# Fitting an antibody to the helices of an ant protein

The target is NADH dehydrogenase [ubiquinone] 1 beta subcomplex subunit 7 from Harpegnathos saltator, and the binder is an antibody Fv.

Target sequence: MLVSEEDMIAAKIPLNKRDFCAHKYMDLLECQRHHYPFMLKCAHEKHEYHHCLADDAVLRLKEYERERRLLERKKRIQATAA

Starting binder: VH: EVQLVESGGGLVQPGGSLRLSCAASEFNIEYSYMSWVRQAPGKGLEWVSVITSSGRIYYADSVKGRFTISRDNSKNTLYLQMNSLRAEDTGVYYCARKLLFRLDYWGQGTLVTVSS VL: DIQMTQSPSSLSASVGDRVTITCQASQDVRYLLNWYQQKPGKAPKLLIFDATNLYTGVPSRFSASGSGTDFTFTISSLQPEDIATYYCHQSLGYPLTFGQGTRLEIK

Co-folded model of the target and the binder:
Amino acid sequence: MLVSEEDMIAAKIPLNKRDFCAHKYMDLLECQRHHYPFMLKCAHEKHEYHHCLADDAVLRLKEYERERRLLERKKRIQATAA
Amino acid sequence: EVQLVESGGGLVQPGGSLRLSCAASEFNIEYSYMSWVRQAPGKGLEWVSVITSSGRIYYADSVKGRFTISRDNSKNTLYLQMNSLRAEDTGVYYCARKLLFRLDYWGQGTLVTVSS
Amino acid sequence: DIQMTQSPSSLSASVGDRVTITCQASQDVRYLLNWYQQKPGKAPKLLIFDATNLYTGVPSRFSASGSGTDFTFTISSLQPEDIATYYCHQSLGYPLTFGQGTRLEIK
């Protein structure tokens, strides 16, 4: 987490936005509040937020696959020792 | 606990330069908005500058062209380079974190005195 | 630029009194208005953000209301430790601007 849970709570970030990309979500909120009601001025911040979400999803899938492979290797090693 | 510790203040002659530092702990300034706020002796608070997490920078008109805000993310340190200093720049300079629309953590400040 | 005007500039009150400070913005700042407390020789401390929300650890005797251009900050029952200067601060637009401050003293 690049933003602490304490900071996300203090900023009143919605529960479903309290993830690795919260800092980009906060950039988007800053821009939207500053330019309200002309939300189209925040296209860059919106793009950056969605790009972060996509990158995070890919990273989490890679970590899941790595952990799965390590667990399978560990089970194989334990089985051959028996 | 979040801490902000300013340093680099001192006595300087008009036209001189100073560089202020603000060391941050317990949060990462790279993903935060960081601000400088100053206070002349016996006077109110005046916002000076902010750097956003994306590196966008804003200045008060009174310092634009003379002051430069920057950061070194590897040292988790915020800077304020102050050039062409004037007597009116005298005051306590606070480093503050901006969490969305509020300044939630402040350092204790460093005094800058611009005097002949 | 958005100018913030506080009233009064100073006031004197007794322990237990209800204290009210007002802040007026030169333009609509919606709910993007904060209140800070600064005790002598100390850094400011955030008390209230987004017009009405108490910051973590702030006593419930502090409250605030308003939106747009007219904002009110209230201490329901003044305590000796509340001696300070209080500032409002708009965060809608750059440059960020503070009110001139209200110095609060005990009679």

The structures and binding effects described here all come from computation, not experiment. Binder residues carry H: or L: for the heavy or light chain, numbered sequentially along each, while unprefixed residues are the target's.

The site is mostly helical. Its acidic residues D7, E30 and E45 form salt bridges with H:R97, H:K98 and H:R56 respectively, and D27 accepts hydrogen bonds from H:Y33 and H:S53. H:L99 and H:L100 cover a nonpolar patch at A11 and M26, while the light chain meets K12, R33 and H34. Each mutant is made from, and compared with, the best design so far: the parent sequence.

## Around D27 and E30

In predicted binding, H:Y33K with L:R30W is neither a gain nor a loss, so the parent sequence stays. The lysine forms salt bridges with D27 and E30, and the tryptophan rests against R33, removing a like-charge pairing. Both look favorable, so the contacts don't explain the tie.

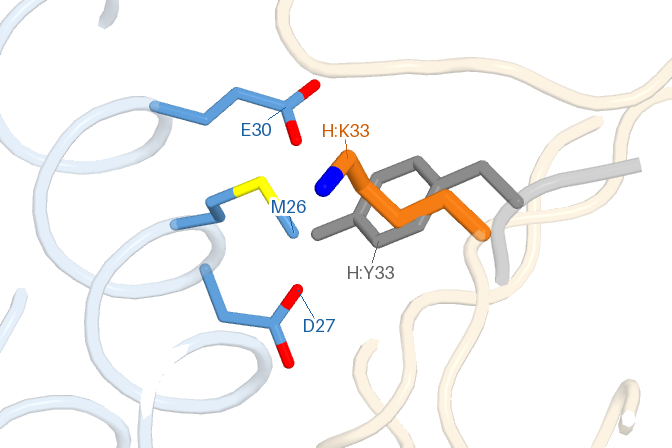
H:Y33K beside M26, D27 and E30, with the old side chain gray, the new one orange and target residues blue. In every panel, a dashed line is a polar contact in that particular model; the text counts only contacts that most of the models share.

If H:S53V and H:F101S are introduced, binding is predicted to improve, and both mutations carry forward. H:V53 trades a hydrogen bond to D27 for packing, while H:S101 largely gives up the ring's contact with E30 and R33. D27 gains hydrogen bonds from H:Y33 and H:S54, suggesting that the neighbors settle into a better fit.

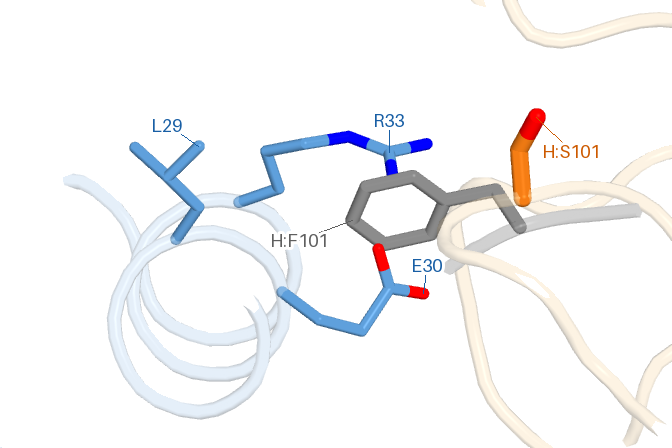
H:F101S beside L29, E30 and R33.

## CDR-H3 and its neighbors

Between the parent sequence and the mutant with H:L100Y and L:G93F, the better predicted binder is the parent, by far. H:L100 fits against A11 and M26, and L:G93 only grazes H34. The mutant cannot be placed reliably, perhaps because these spots lack room for rings.

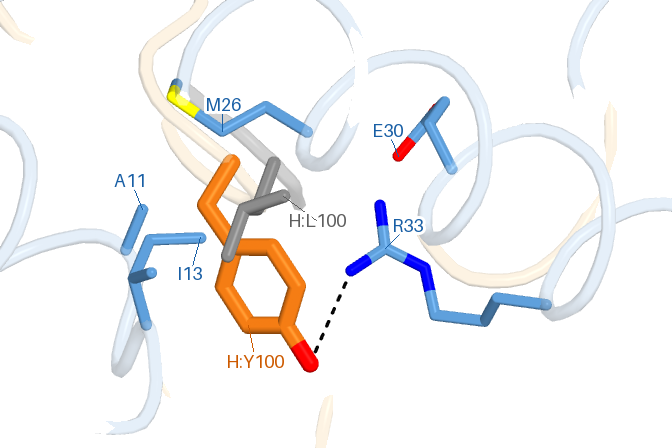
H:L100Y among A11, I13, M26, E30 and R33.

After H:Y33K and H:L100H, computed binding is worse than the parent's, with no dependable binding geometry. The mutations replace a hydrogen-bond donor to D27 and a nonpolar partner for A11 and M26. H:Y33K was tolerated earlier, which casts suspicion on the more polar histidine, although the background differs.

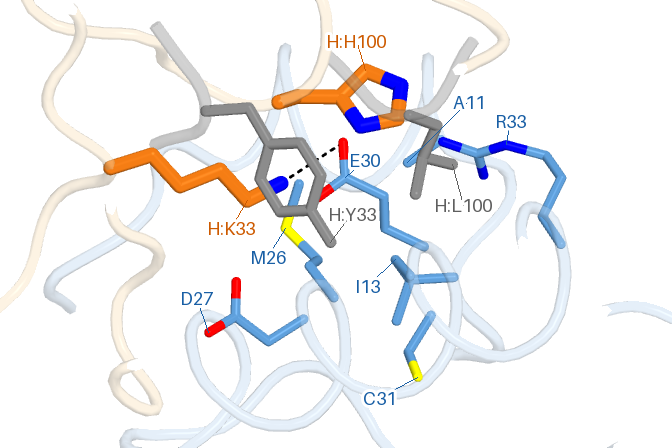
H:Y33K and H:L100H near A11, M26, D27 and E30.

With H:Y33L and H:R97A, predicted binding weakens sharply and the pose becomes uncertain. Leucine cannot supply the tyrosine's hydrogen bonds to D27, nor alanine the salt bridge to D7. Either loss could matter.

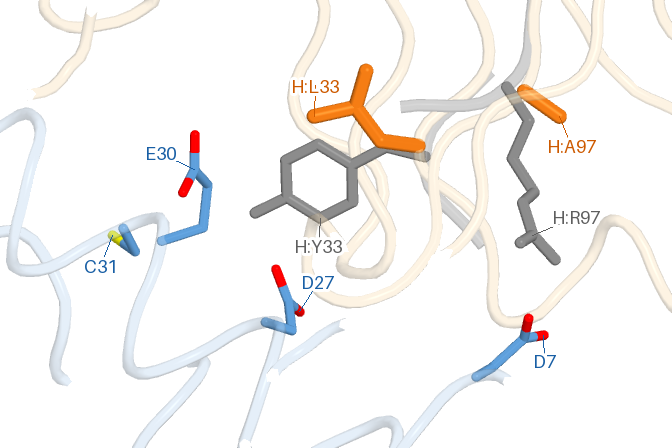
H:Y33L and H:R97A laid onto the parent's pose, near D7, D27 and E30.

In modelled binding, H:R102V with L:Y94N is a large step backward. In the parent, H:R102 hydrogen-bonds to the backbone of A10 and L:Y94 leans on H34. No trustworthy complex emerges, but the shorter replacements plausibly fail to reach those partners.

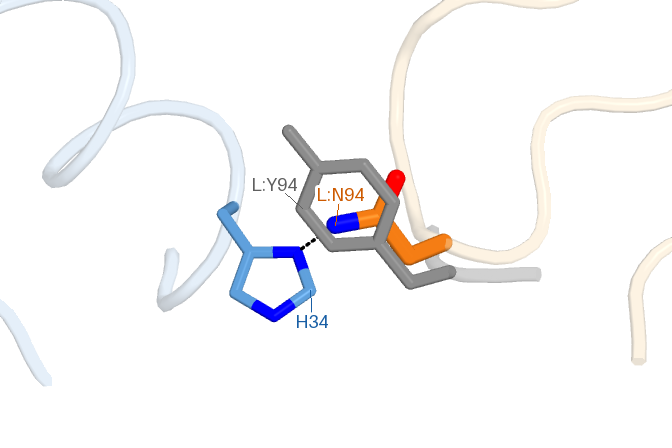
L:Y94N beside H34.

If H:K98Q and H:R102F go in, binding is expected to weaken. The salt bridge to E30 becomes a hydrogen bond, and the bond to A10 gives way to a ring against A11. H:S54 also loses a hydrogen bond to D27. New contacts elsewhere, including H:L99 against D7, apparently don't repay these polar losses.

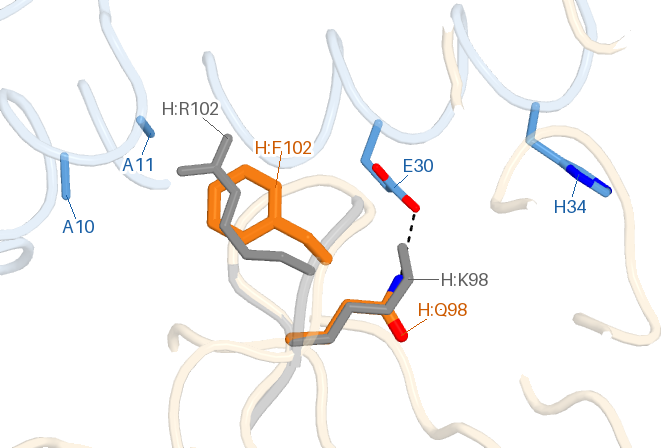
H:R102F and H:K98Q near A10, A11, E30 and H34.

## E45 and the R33–H34 edge

Of the parent sequence and the mutant with H:V53S and H:S54R, the prediction favors the parent. The first mutation restores the starting serine beside D27, and the second replaces a serine that hydrogen-bonds to both D27 and E45. Arginine suits their charge but may be too bulky, though the mutant's placement is too uncertain to tell.

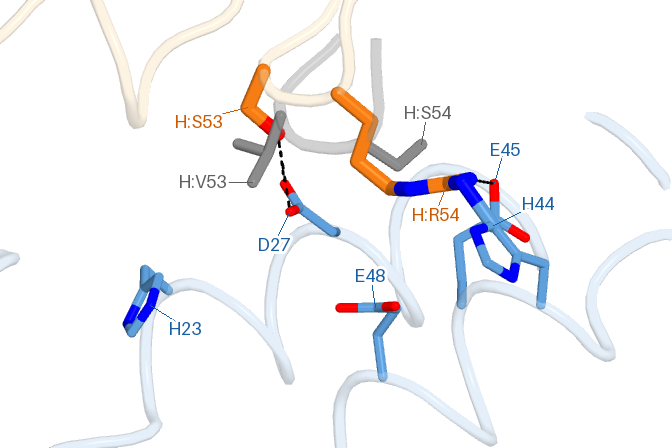
H:S54R and H:V53S near H23, D27, H44 and E45.

Predicted binding after H:R56K and L:S91K is far worse than the parent's, and no clear pose survives. H:R56 pairs with E45 and bonds to the backbone of K41, a double role that lysine may not manage. L:S91 only brushes E30 and R33, so a lysine there could add crowding or repel R33.

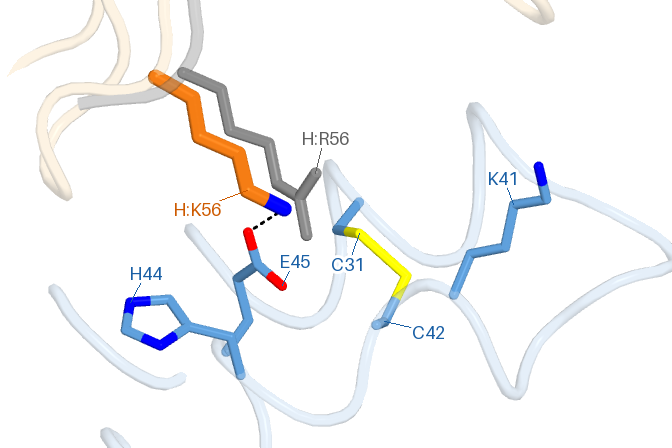
H:R56K near K41, C42, H44 and E45.

With H:S101W and L:L92T, computed binding weakens. The tryptophan lies against R33 and its backbone bonds to E30, but L:T92 loses the backbone hydrogen bond to H34, and H:S54 drops a bond to D27. Filling this space may shift the binder away from more useful contacts.

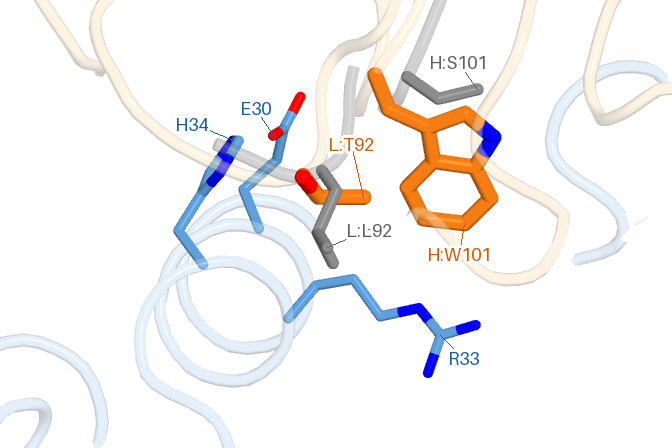
H:S101W and L:L92T beside E30, R33 and H34.

For predicted binding, combining H:N28T, H:S54R and L:L92Y is a major setback, leaving the binding mode unresolved. In the parent, H:N28 has no consistent partner and L:L92 bonds to H34 through its backbone. Losing the H:S54 link between D27 and E45 is again a suspect, though not an isolated one.

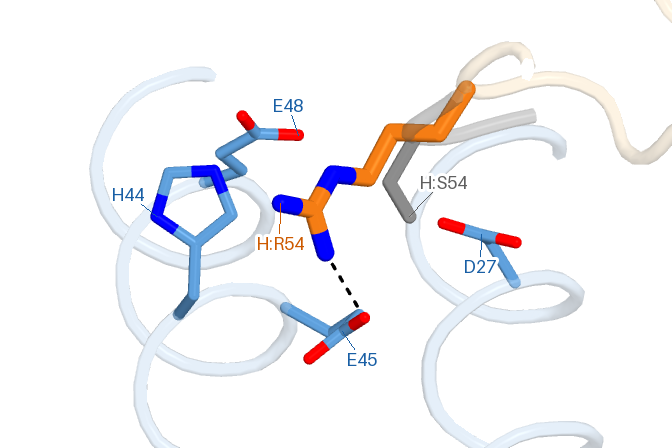
H:S54R near D27, H44, E45 and E48.

## CDR-H1 and the target's N-terminal end

If H:Y31S, H:S32Y and L:L32F are introduced, predicted binding improves greatly, and this mutant becomes the parent sequence. H:S31 keeps contact with L2 and H23, while H:Y32, at a previously idle position, rests against V3 and hydrogen-bonds to D7. L:F32 meets R33 as the leucine did, and H:L99 gains contact with D7. The relocated tyrosine is a likely contributor, but the mutations share the credit.

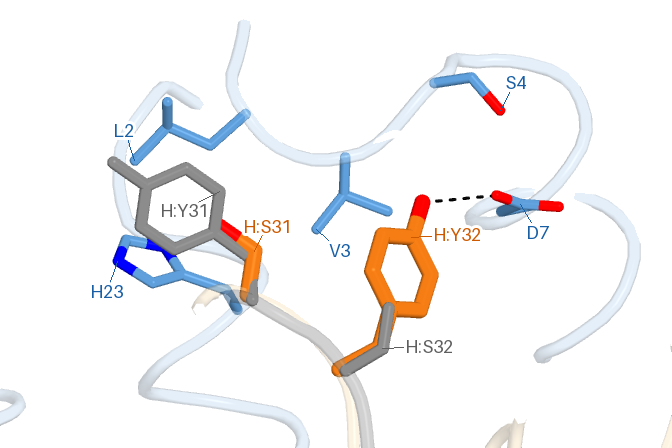
H:Y31S and H:S32Y near L2, V3, D7 and H23.

Comparing the parent sequence with the mutant carrying H:S31L and H:R102G, the better modelled binder is the parent. Leucine adds V3 to the contacts with L2 and H23, but glycine abandons the A10 hydrogen bond and may loosen its loop.

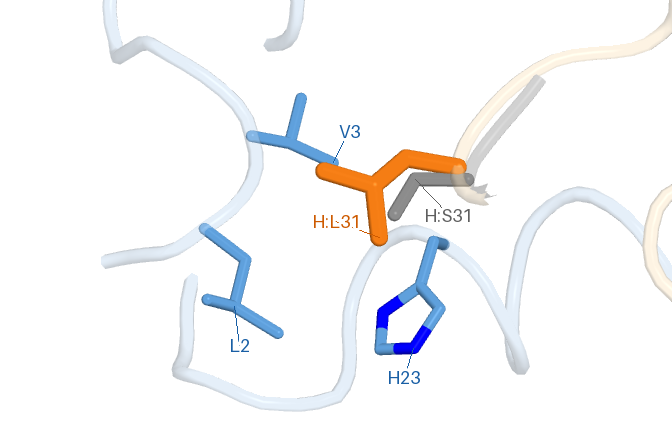
H:S31L beside L2, V3 and H23.

After H:Y32Q and H:R56Y, expected binding is much worse than the parent's. Glutamine only skims V3 and D7. H:Y56 sits against H44 without the arginine's bonds to E45 and K41, and H:S54 also lets go of E45. New contacts with L2 seem to be poor compensation.

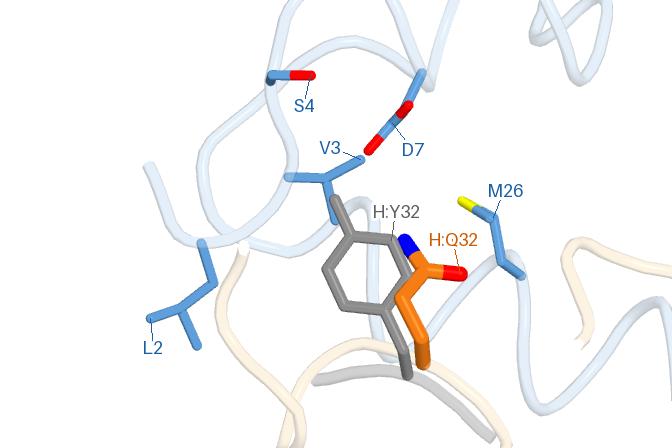
H:Y32Q near V3, D7 and M26.

## CDR-L2 and CDR-L3

With L:Y55Q and L:L92Y, predicted binding improves, and both mutations are kept. Neither residue at L:55 steadily touches the target, and L:Y92 makes the same backbone bond to H34 as leucine, so the contacts leave the gain unexplained. It does suggest that L:L92Y was not the main problem in the earlier triple mutant.

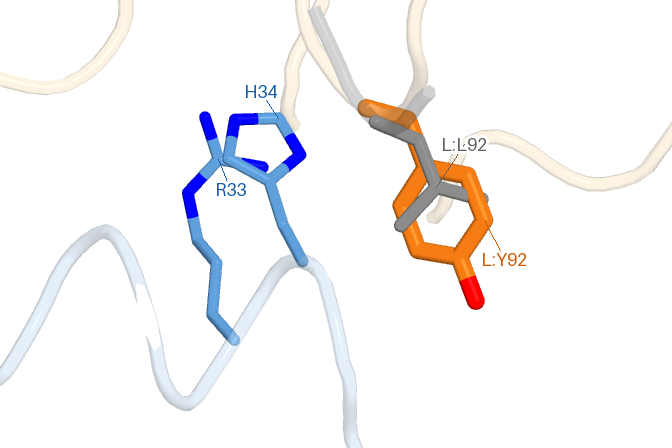
L:L92Y beside R33 and H34.

## What this target wants

The best design overall carries H:Y31S, H:S32Y, H:S53V, H:F101S, L:L32F, L:Y55Q and L:L92Y. It is predicted to bind far better than the start, with moderate confidence in the modelled interface.

Final binder: VH: EVQLVESGGGLVQPGGSLRLSCAASEFNIESYYMSWVRQAPGKGLEWVSVITVSGRIYYADSVKGRFTISRDNSKNTLYLQMNSLRAEDTGVYYCARKLLSRLDYWGQGTLVTVSS VL: DIQMTQSPSSLSASVGDRVTITCQASQDVRYFLNWYQQKPGKAPKLLIFDATNLQTGVPSRFSASGSGTDFTFTISSLQPEDIATYYCHQSYGYPLTFGQGTRLEIK

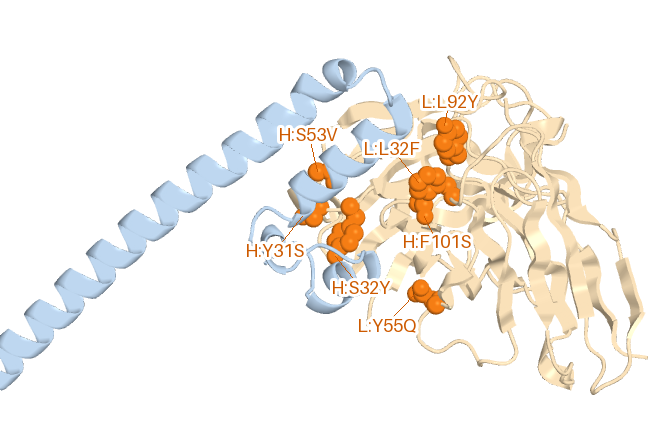
The final complex, with the target pale blue, the binder pale orange and side chains that differ from the start as orange spheres.

Because the mutations come in groups, preferences at single positions are inferences. The predictions favor positive partners for the target's acids: H:R97 for D7, H:K98 for E30 and H:R56 for E45. They also favor hydrogen-bond donors of suitable size, with tyrosines at H:32 and H:33 for D7 and D27, a small serine at H:54 between D27 and E45, and arginine at H:102 for the backbone of A10.

For packing, they favor valine at H:53, leucines at H:99 and H:100 over A11 and M26, and aromatic rings at L:32 and L:94 against R33 and H34. They argue against bulk at H:54 or H:101, rings at H:100, and trading the polar contacts of H:R56 or H:R102 for extra packing.